Side-chain edits in a minibinder against a Nitrospirota peroxiredoxin

Target peroxiredoxin sequence: MAAEMLGIMITKYEHPKHIVGIVKAARAAGRPVTIFLTDEGVRFTKDPTFLELITLDGVEISSCDHSRERVGIEEKADGISYGTQYNNAGMLQDSARVLVF

Starting sequence of the 68-residue binder: MPTKAELRARNGDSVFEVGDDGDRKRIFLVLEDGSRRPITADEARRRLDGLMSPAEIERLLAAVAEAN

Predicted starting complex, target first:
Amino acid sequence: MAAEMLGIMITKYEHPKHIVGIVKAARAAGRPVTIFLTDEGVRFTKDPTFLELITLDGVEISSCDHSRERVGIEEKADGISYGTQYNNAGMLQDSARVLVF
Amino acid sequence: MPTKAELRARNGDSVFEVGDDGDRKRIFLVLEDGSRRPITADEARRRLDGLMSPAEIERLLAAVAEAN
């Protein structure tokens, strides 16, 4: 049976190795993962350690487009969905447990 | 962007935060009003049991410990 989804909201640009480790552990358990980047967390779209998650099956990554603009990141990263906070909040609502960083 | 109170309202007591408590990183339970309460590793294990696998739980707890 498929494990229930893990939602991760990232608000600060901290802990890239630990976040990657947690996501990999969730995927090893067969748990789908959805990640929402907002505030300073959008800086992870420029972090090569974090970006390795884009190639991992069962991981969806979204980013607040307003936060991207506010922190001055001009290019959107391939493999990351950009949207409003409303659209991205809906993905977290479908998660059985949520971690906030 | 959803507030922590909104996440708690949608997800109940299944919302946890890794954050600063002074100069230490801790795991917190997010409460109904959006505030947070620090919890011990033992309490985290009890609350996450059945929600995350043991490997996931230990990775989360290791991340918190290594941040200190």

The site centred on target strand R97–F101, which paired with the binder's first strand. On one side, binder helix 3 lay along the target helix bearing H18, I22 and A25. On the other, the binder's N-terminus and helix 1 met target M9 and the stretch from Q85 to S95. All structures were predicted, and every effect on binding was a computational judgement of the modelled interface, not a measurement. Each trial edited the best binder so far, termed the baseline.

Trial 1 made D13V+R59Q+L60I. Loop residue D13 had no stable contact, while in helix 3, R59 lay against target G21, I22 and A25, and L60 against target I22 and L99. The modelled interface improved, and the variant became the baseline. Q59 hydrogen-bonded to target H18, I60 kept the leucine's partners, and V13 grazed target S95, A96 and V98. Binder R10 and S14 gained hydrogen bonds to the target backbone, which may have helped, although the trial could not apportion credit among the edits.

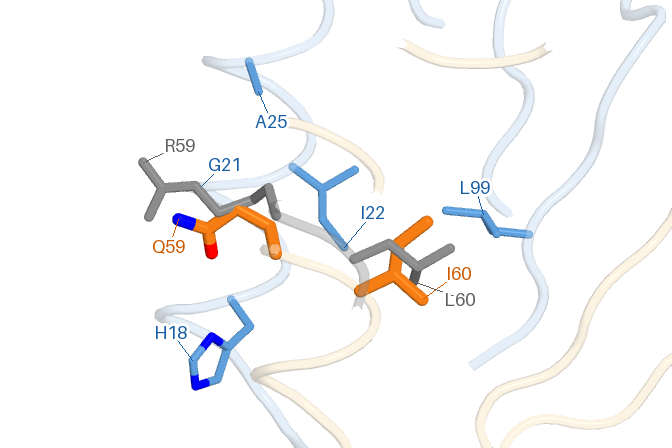
R59Q+L60I beside target H18, G21, I22, A25 and L99, with old side chains gray, new ones orange and target residues blue. These views use one predicted model apiece and draw its polar contacts as dashes; the text counts only contacts that most of the models share.

Trial 2 tested S14L+E17I+E66S. S14 had paired through its backbone with target A96 and V98, strand residue E17 had rested on target V100, and E66 in helix 3 had formed a salt bridge to target K17 and a hydrogen bond to target H18. Computed binding went down sharply. The new residues kept most of these contacts, but uncharged S66 could not retain the salt bridge, a possible part of the cost.

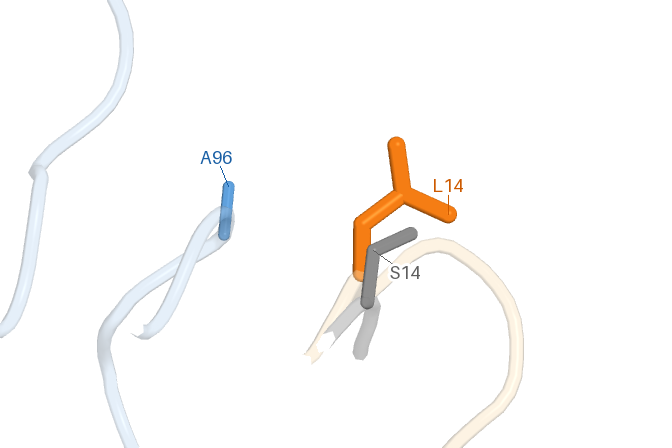
S14L beside target A96.

Trial 3 combined L7K+E17I+L51M. L7 in helix 1 had contacted target M9 and L92, E17 target V100, and the loop backbone at L51 target R97. The variant was predicted to bind far more weakly. I17 and M51 stayed engaged, but K7 found no lasting partner and the binder's N-terminus lost contacts. A charge may have been ill suited to that hydrophobic patch.

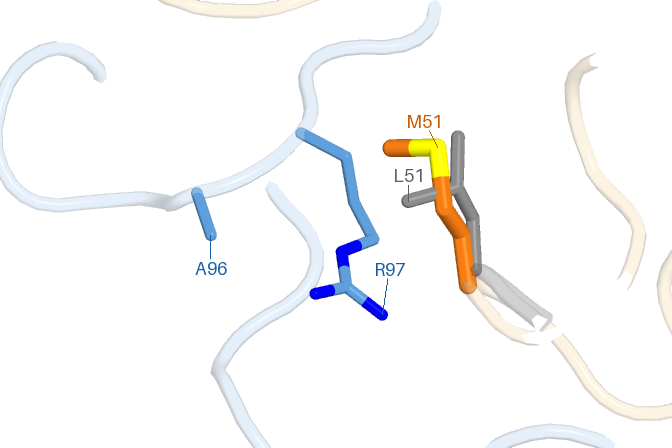
L51M with target A96 and R97.

Trial 4 introduced R10F+V15I+A67N. R10 in helix 1 had hydrogen-bonded to the backbone of target L92, Q93 and S95, V15 had rested on target V98, and A67 had brushed target H15. The modelled interface deteriorated greatly. I15 and N67 kept the same neighbours, whereas F10 lay against target L92 and V98. Its ring could donate no hydrogen bonds, a plausible source of the loss.

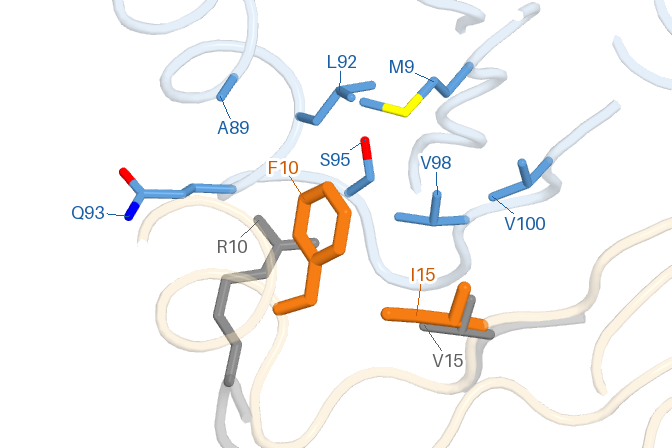
R10F+V15I near target L92, Q93, S95 and V98.

In trial 5, the edits were P2D+E17K+E56I. P2 had touched target F36 and A89, E17 target V100, and E56 in helix 3 target A25 and A26, with a salt bridge to target R31. The set was predicted to impair binding severely. Binder K17 still met target V100, but D2 disengaged and I56 kept only the alanine contacts. Losing either the proline's packing or the charge pair could have contributed.

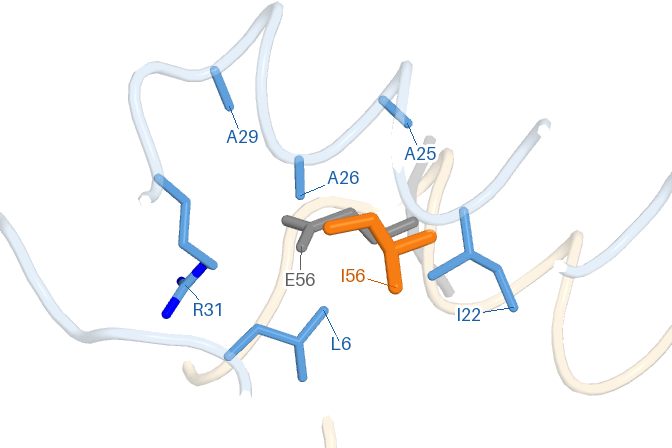
E56I facing target A25, A26, A29 and R31.

Trial 6 made the single edit M52L in the loop before helix 3, where methionine had lain against target R97 and L99. Computed binding went up, and L52 was carried forward. The leucine contacted target R31 and R97. Its less flexible side chain may have fitted better, though the exchange of partners did not itself explain the gain.

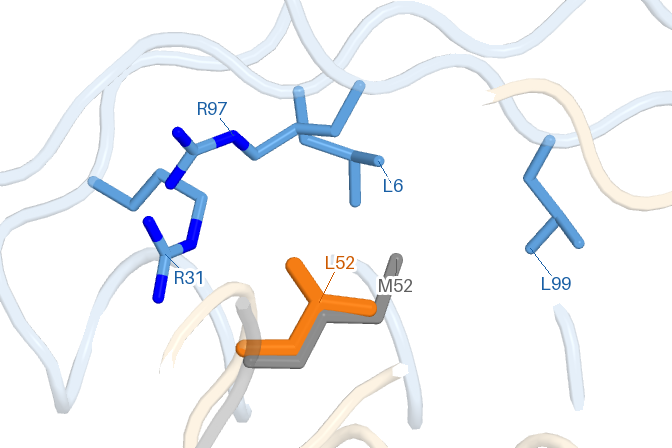
M52L among target L6, R31, R97 and L99.

Trial 7 applied E66L to the glutamate that engaged target K17 and H18. This edit was predicted to impair binding. L66 still leaned on target H18 but made neither the salt bridge nor the hydrogen bond, suggesting that the position's value lay in its polar contacts.

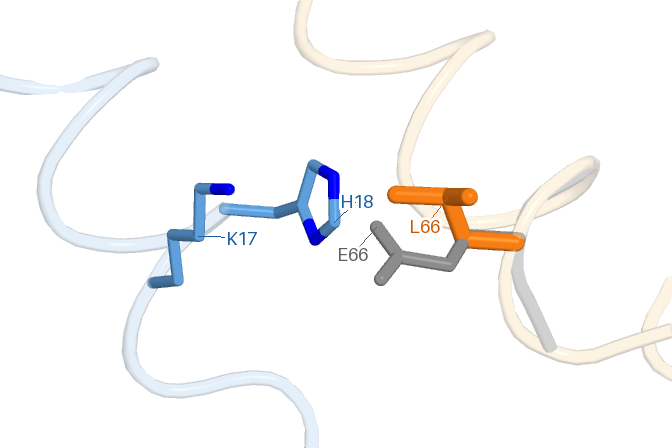
E66L with target K17 and H18.

Trial 8 altered helix 3 with A55G+Q59G+A62V. A55 and A62 had only skimmed target A25 and H18, respectively, and Q59 had rested on target G21 and I22. Computed binding was essentially unchanged, so the baseline stood. All three new residues made only glancing contact, implying that the old side chains were not jointly essential or that the effects offset one another.

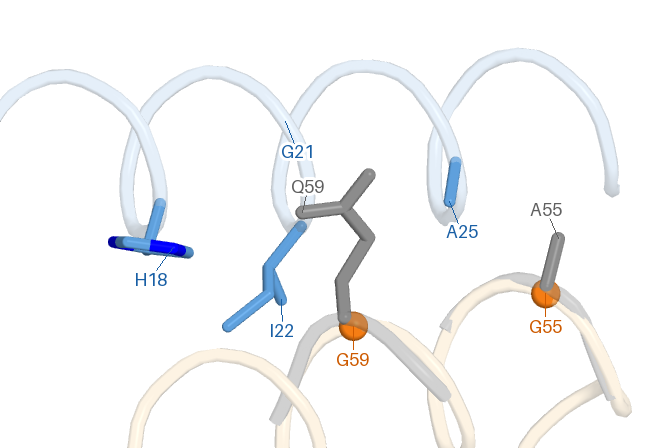
A55G+Q59G opposite target H18, G21, I22 and A25.

Trial 9 examined L7M+E17Y+A63R. L7 had met target M9 and L92, E17 target V100, and A63 in helix 3 target H18. The variant was predicted to bind much more weakly. It could not be placed reliably on the target, so no contacts were available to explain the result.

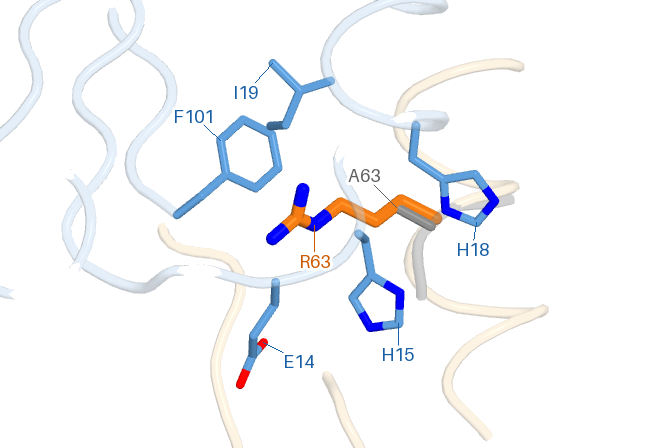
A63R near target E14, H15, H18 and F101.

Trial 10 made L52I at the loop residue adjoining target R31 and R97. The modelled interface held steady, and the baseline retained leucine. I52 kept only the contact with target R31, while binder A63 gained one with target H15. The position appeared to accept either branched aliphatic residue.

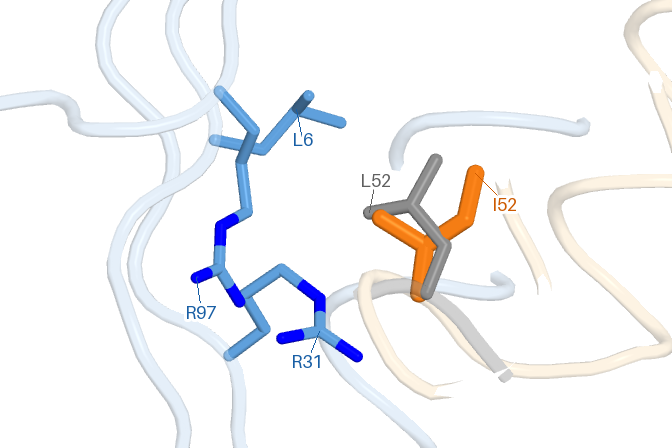
L52I with target L6, R31 and R97.

Trial 11 joined E17S+L51M+E66A. E17 had contacted target V100, the L51 backbone target R31 and R97, and E66 target K17 and H18. Computed binding went down steeply. M51 added packing against target R97, but S17 and A66 scarcely reached the target. The loss of polar contacts at position 66 probably contributed, as in trial 7.

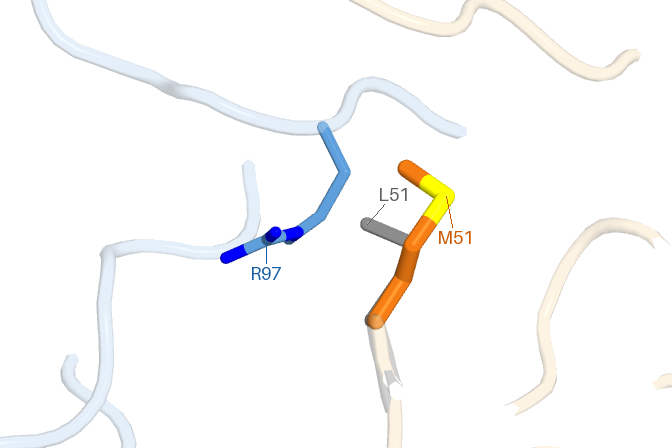
L51M beside target R97.

Trial 12 restored a starting residue with V13D, where valine had lightly touched target S95, A96 and V98. The modelled interface deteriorated. D13 made no persistent contact, and binder R10 lost its hydrogen bonds to the target backbone, although binder N11 regained one. Valine therefore seemed to help indirectly, perhaps by shaping the loop that followed helix 1.

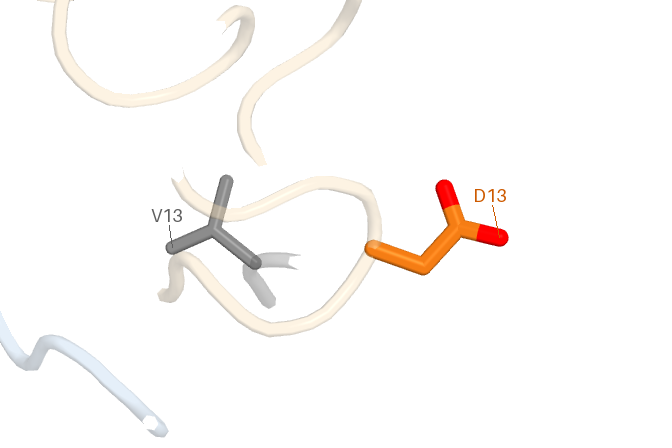
V13D, with the old binder laid onto the new pose and no target residue near enough to draw.

Trial 13 tested L51I at the loop position whose backbone bonded to target R31 and R97. The variant was predicted to bind more weakly. I51 preserved those bonds and added packing against target R97, so the contacts did not account for the decline. Branching nearer the backbone might have strained the loop.

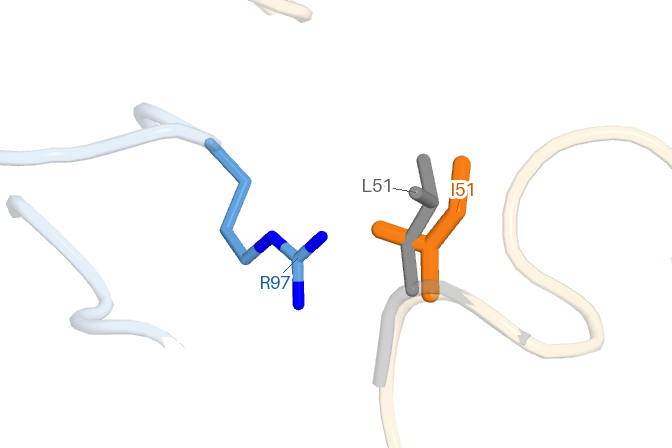
L51I beside target R97.

Trial 14 comprised P2L+R10K+K25R. P2 had touched target F36, Q85 and A89, R10 had bonded to the backbone of target L92, Q93 and S95, and K25 in strand 2 had met target E14 and H15. These edits were predicted to impair binding greatly. L2 stayed in contact and R25 kept the salt bridge to target E14, but K10 lost the hydrogen bonds and binder E66 its salt bridge. Lysine's single amine perhaps could not replace arginine's broad array of donors.

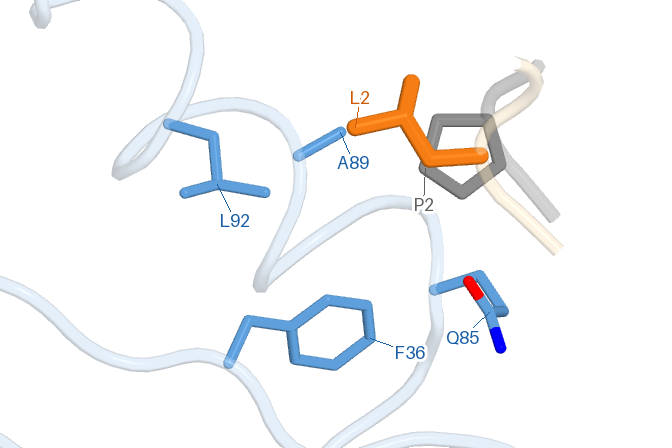
P2L among target F36, Q85, A89 and L92.

Trial 15 introduced aromatic residues through V18Y+K25Y+E56F. Strand residue V18 had paired with target V100 and touched target F101, while K25 and E56 had formed salt bridges to target E14 and R31. Computed binding went far down, and no dependable pose emerged. Added bulk and the removal of both charges were possible causes.

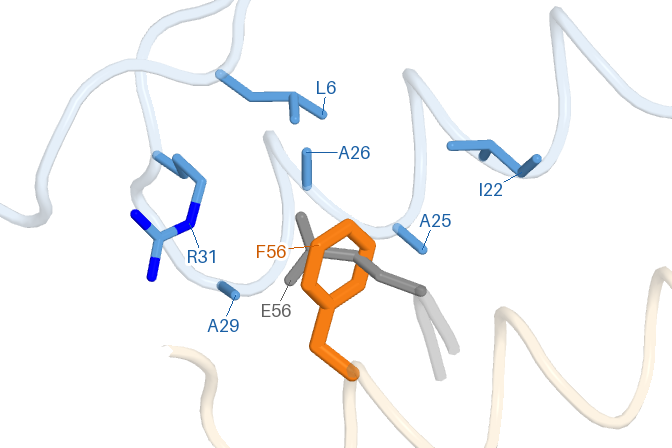
E56F near target I22, A25, A26 and R31.

Trial 16 made S14P+E32P+I60L. The S14 backbone had bonded to target A96 and V98, loop residue E32 had no regular partner, and I60 had contacted target I22 and L99. The variant was predicted to bind more tightly and became the baseline. P14, lacking an amide hydrogen, kept only the bond to target V98, P32 stayed out of contact, and L60 met target I22 and F101. The binder's N-terminal contacts also shifted: T3 reached target M9, K4 reached target Y86 and M91, and R8 now held the backbone sites previously used by R10. Stiffer loops may have favored this arrangement, but no edit was tested alone.

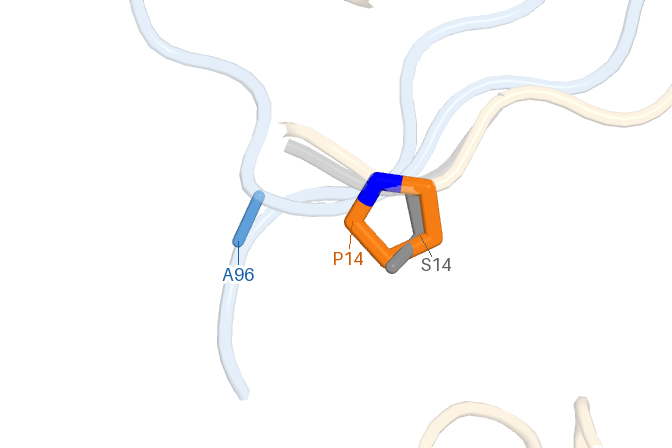
S14P beside target A96.

Trial 17 tested R8Y+F16V+A55Y. R8 in helix 1 had hydrogen-bonded to target L92, Q93 and S95, the F16 backbone had paired with target V98 and V100, and A55 had grazed target A25. The modelled interface deteriorated markedly. V16 and Y55 kept the earlier contacts, while Y8 lay against target M91, L92 and V98 without the hydrogen bonds. Their loss was a likely contributor, echoing trial 4.

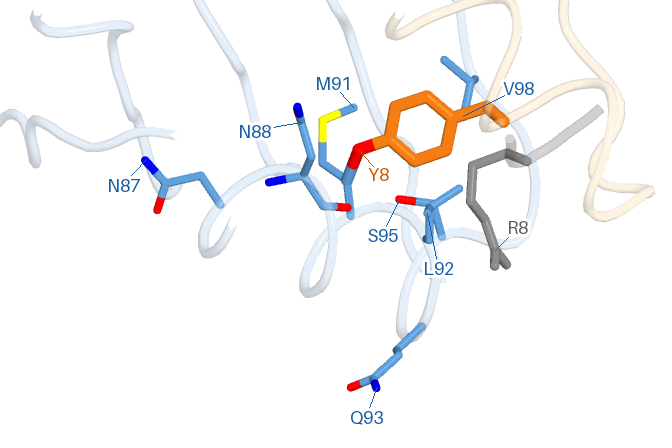
R8Y near target M91, L92, Q93, S95 and V98.

In trial 18, the edits were T3V+F16R+K25P. T3 had touched target M9, F16 had paired with the target strand, and K25 had formed a salt bridge to target E14. Much weaker binding was predicted, and the pose was too uncertain to assign contacts. Proline in one strand and a new charge in another might have disturbed the binder's sheet.

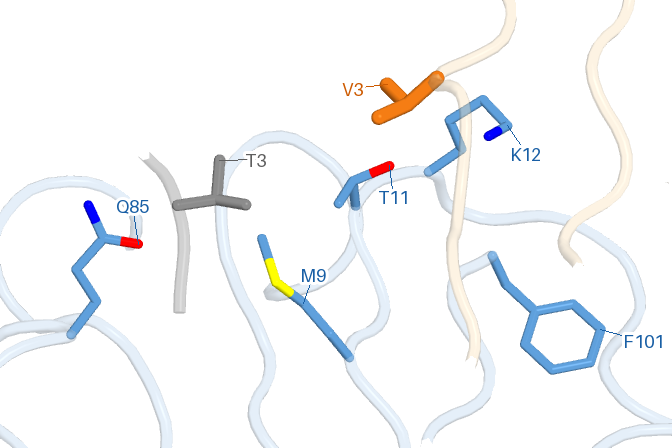
T3V, with the variant laid onto the earlier design's pose, near target M9, T11, K12, Q85 and F101.

Trial 19 made S53T at a loop residue that skimmed target A25, A29 and R31. Computed binding stayed about level, and the edit was not adopted. T53 only brushed target A29 and R31, consistent with a peripheral position where an extra methyl group mattered little.

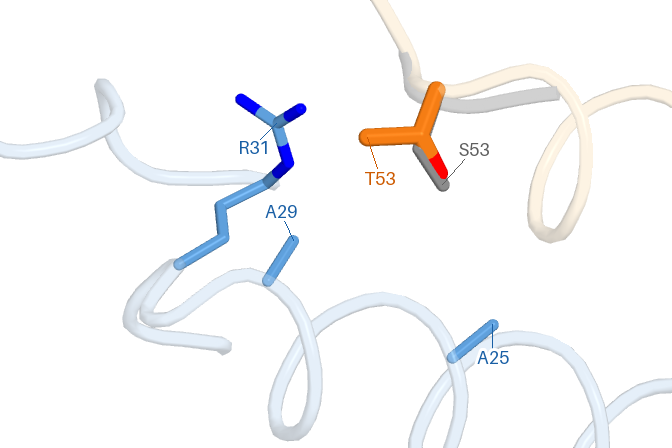
S53T with target A25, A29 and R31.

The best design came from trial 16 and was predicted to bind far more tightly than the start, with a confidently modelled interface. It carried D13V+S14P+E32P+M52L+R59Q, position 60 having returned to leucine.

Final binder sequence: MPTKAELRARNGVPVFEVGDDGDRKRIFLVLPDGSRRPITADEARRRLDGLLSPAEIEQLLAAVAEAN

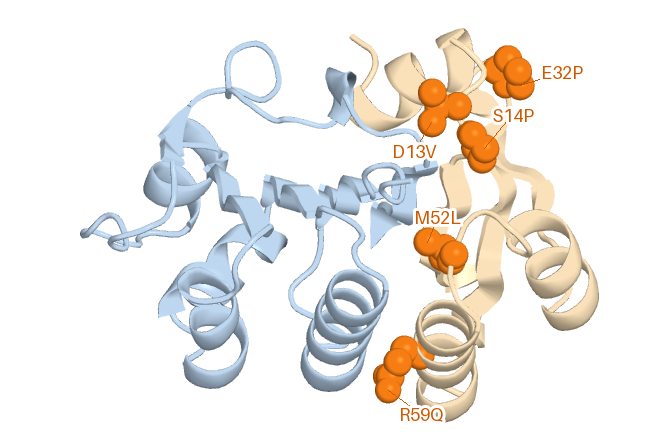
The whole final complex, with the target pale blue, the binder pale orange and side chains that differ from the start as orange spheres.

Overall, the predictions favored a binder whose residues 14–18 paired through their backbone with target V98 and V100, with polar anchors on both sides. One anchor was a helix 1 arginine, at position 10 or later 8, donating hydrogen bonds to the backbone of target L92, Q93 and S95. Another was a glutamate at position 66, facing target K17 and H18. Single edits supported that glutamate over leucine, valine over aspartate at 13, leucine over isoleucine at 51, and leucine or isoleucine at 52. Every baseline also had an aliphatic residue at 60 against target I22, and salt bridges from binder K25 and E56 to target E14 and R31. Binder positions 53, 55, 59 and 62 appeared more tolerant. The predictions disfavored variants that replaced the anchoring arginine, removed those salt bridges, or altered binder P2, L7, F16 or E17, although, apart from E66, these cautions rested on combined edits.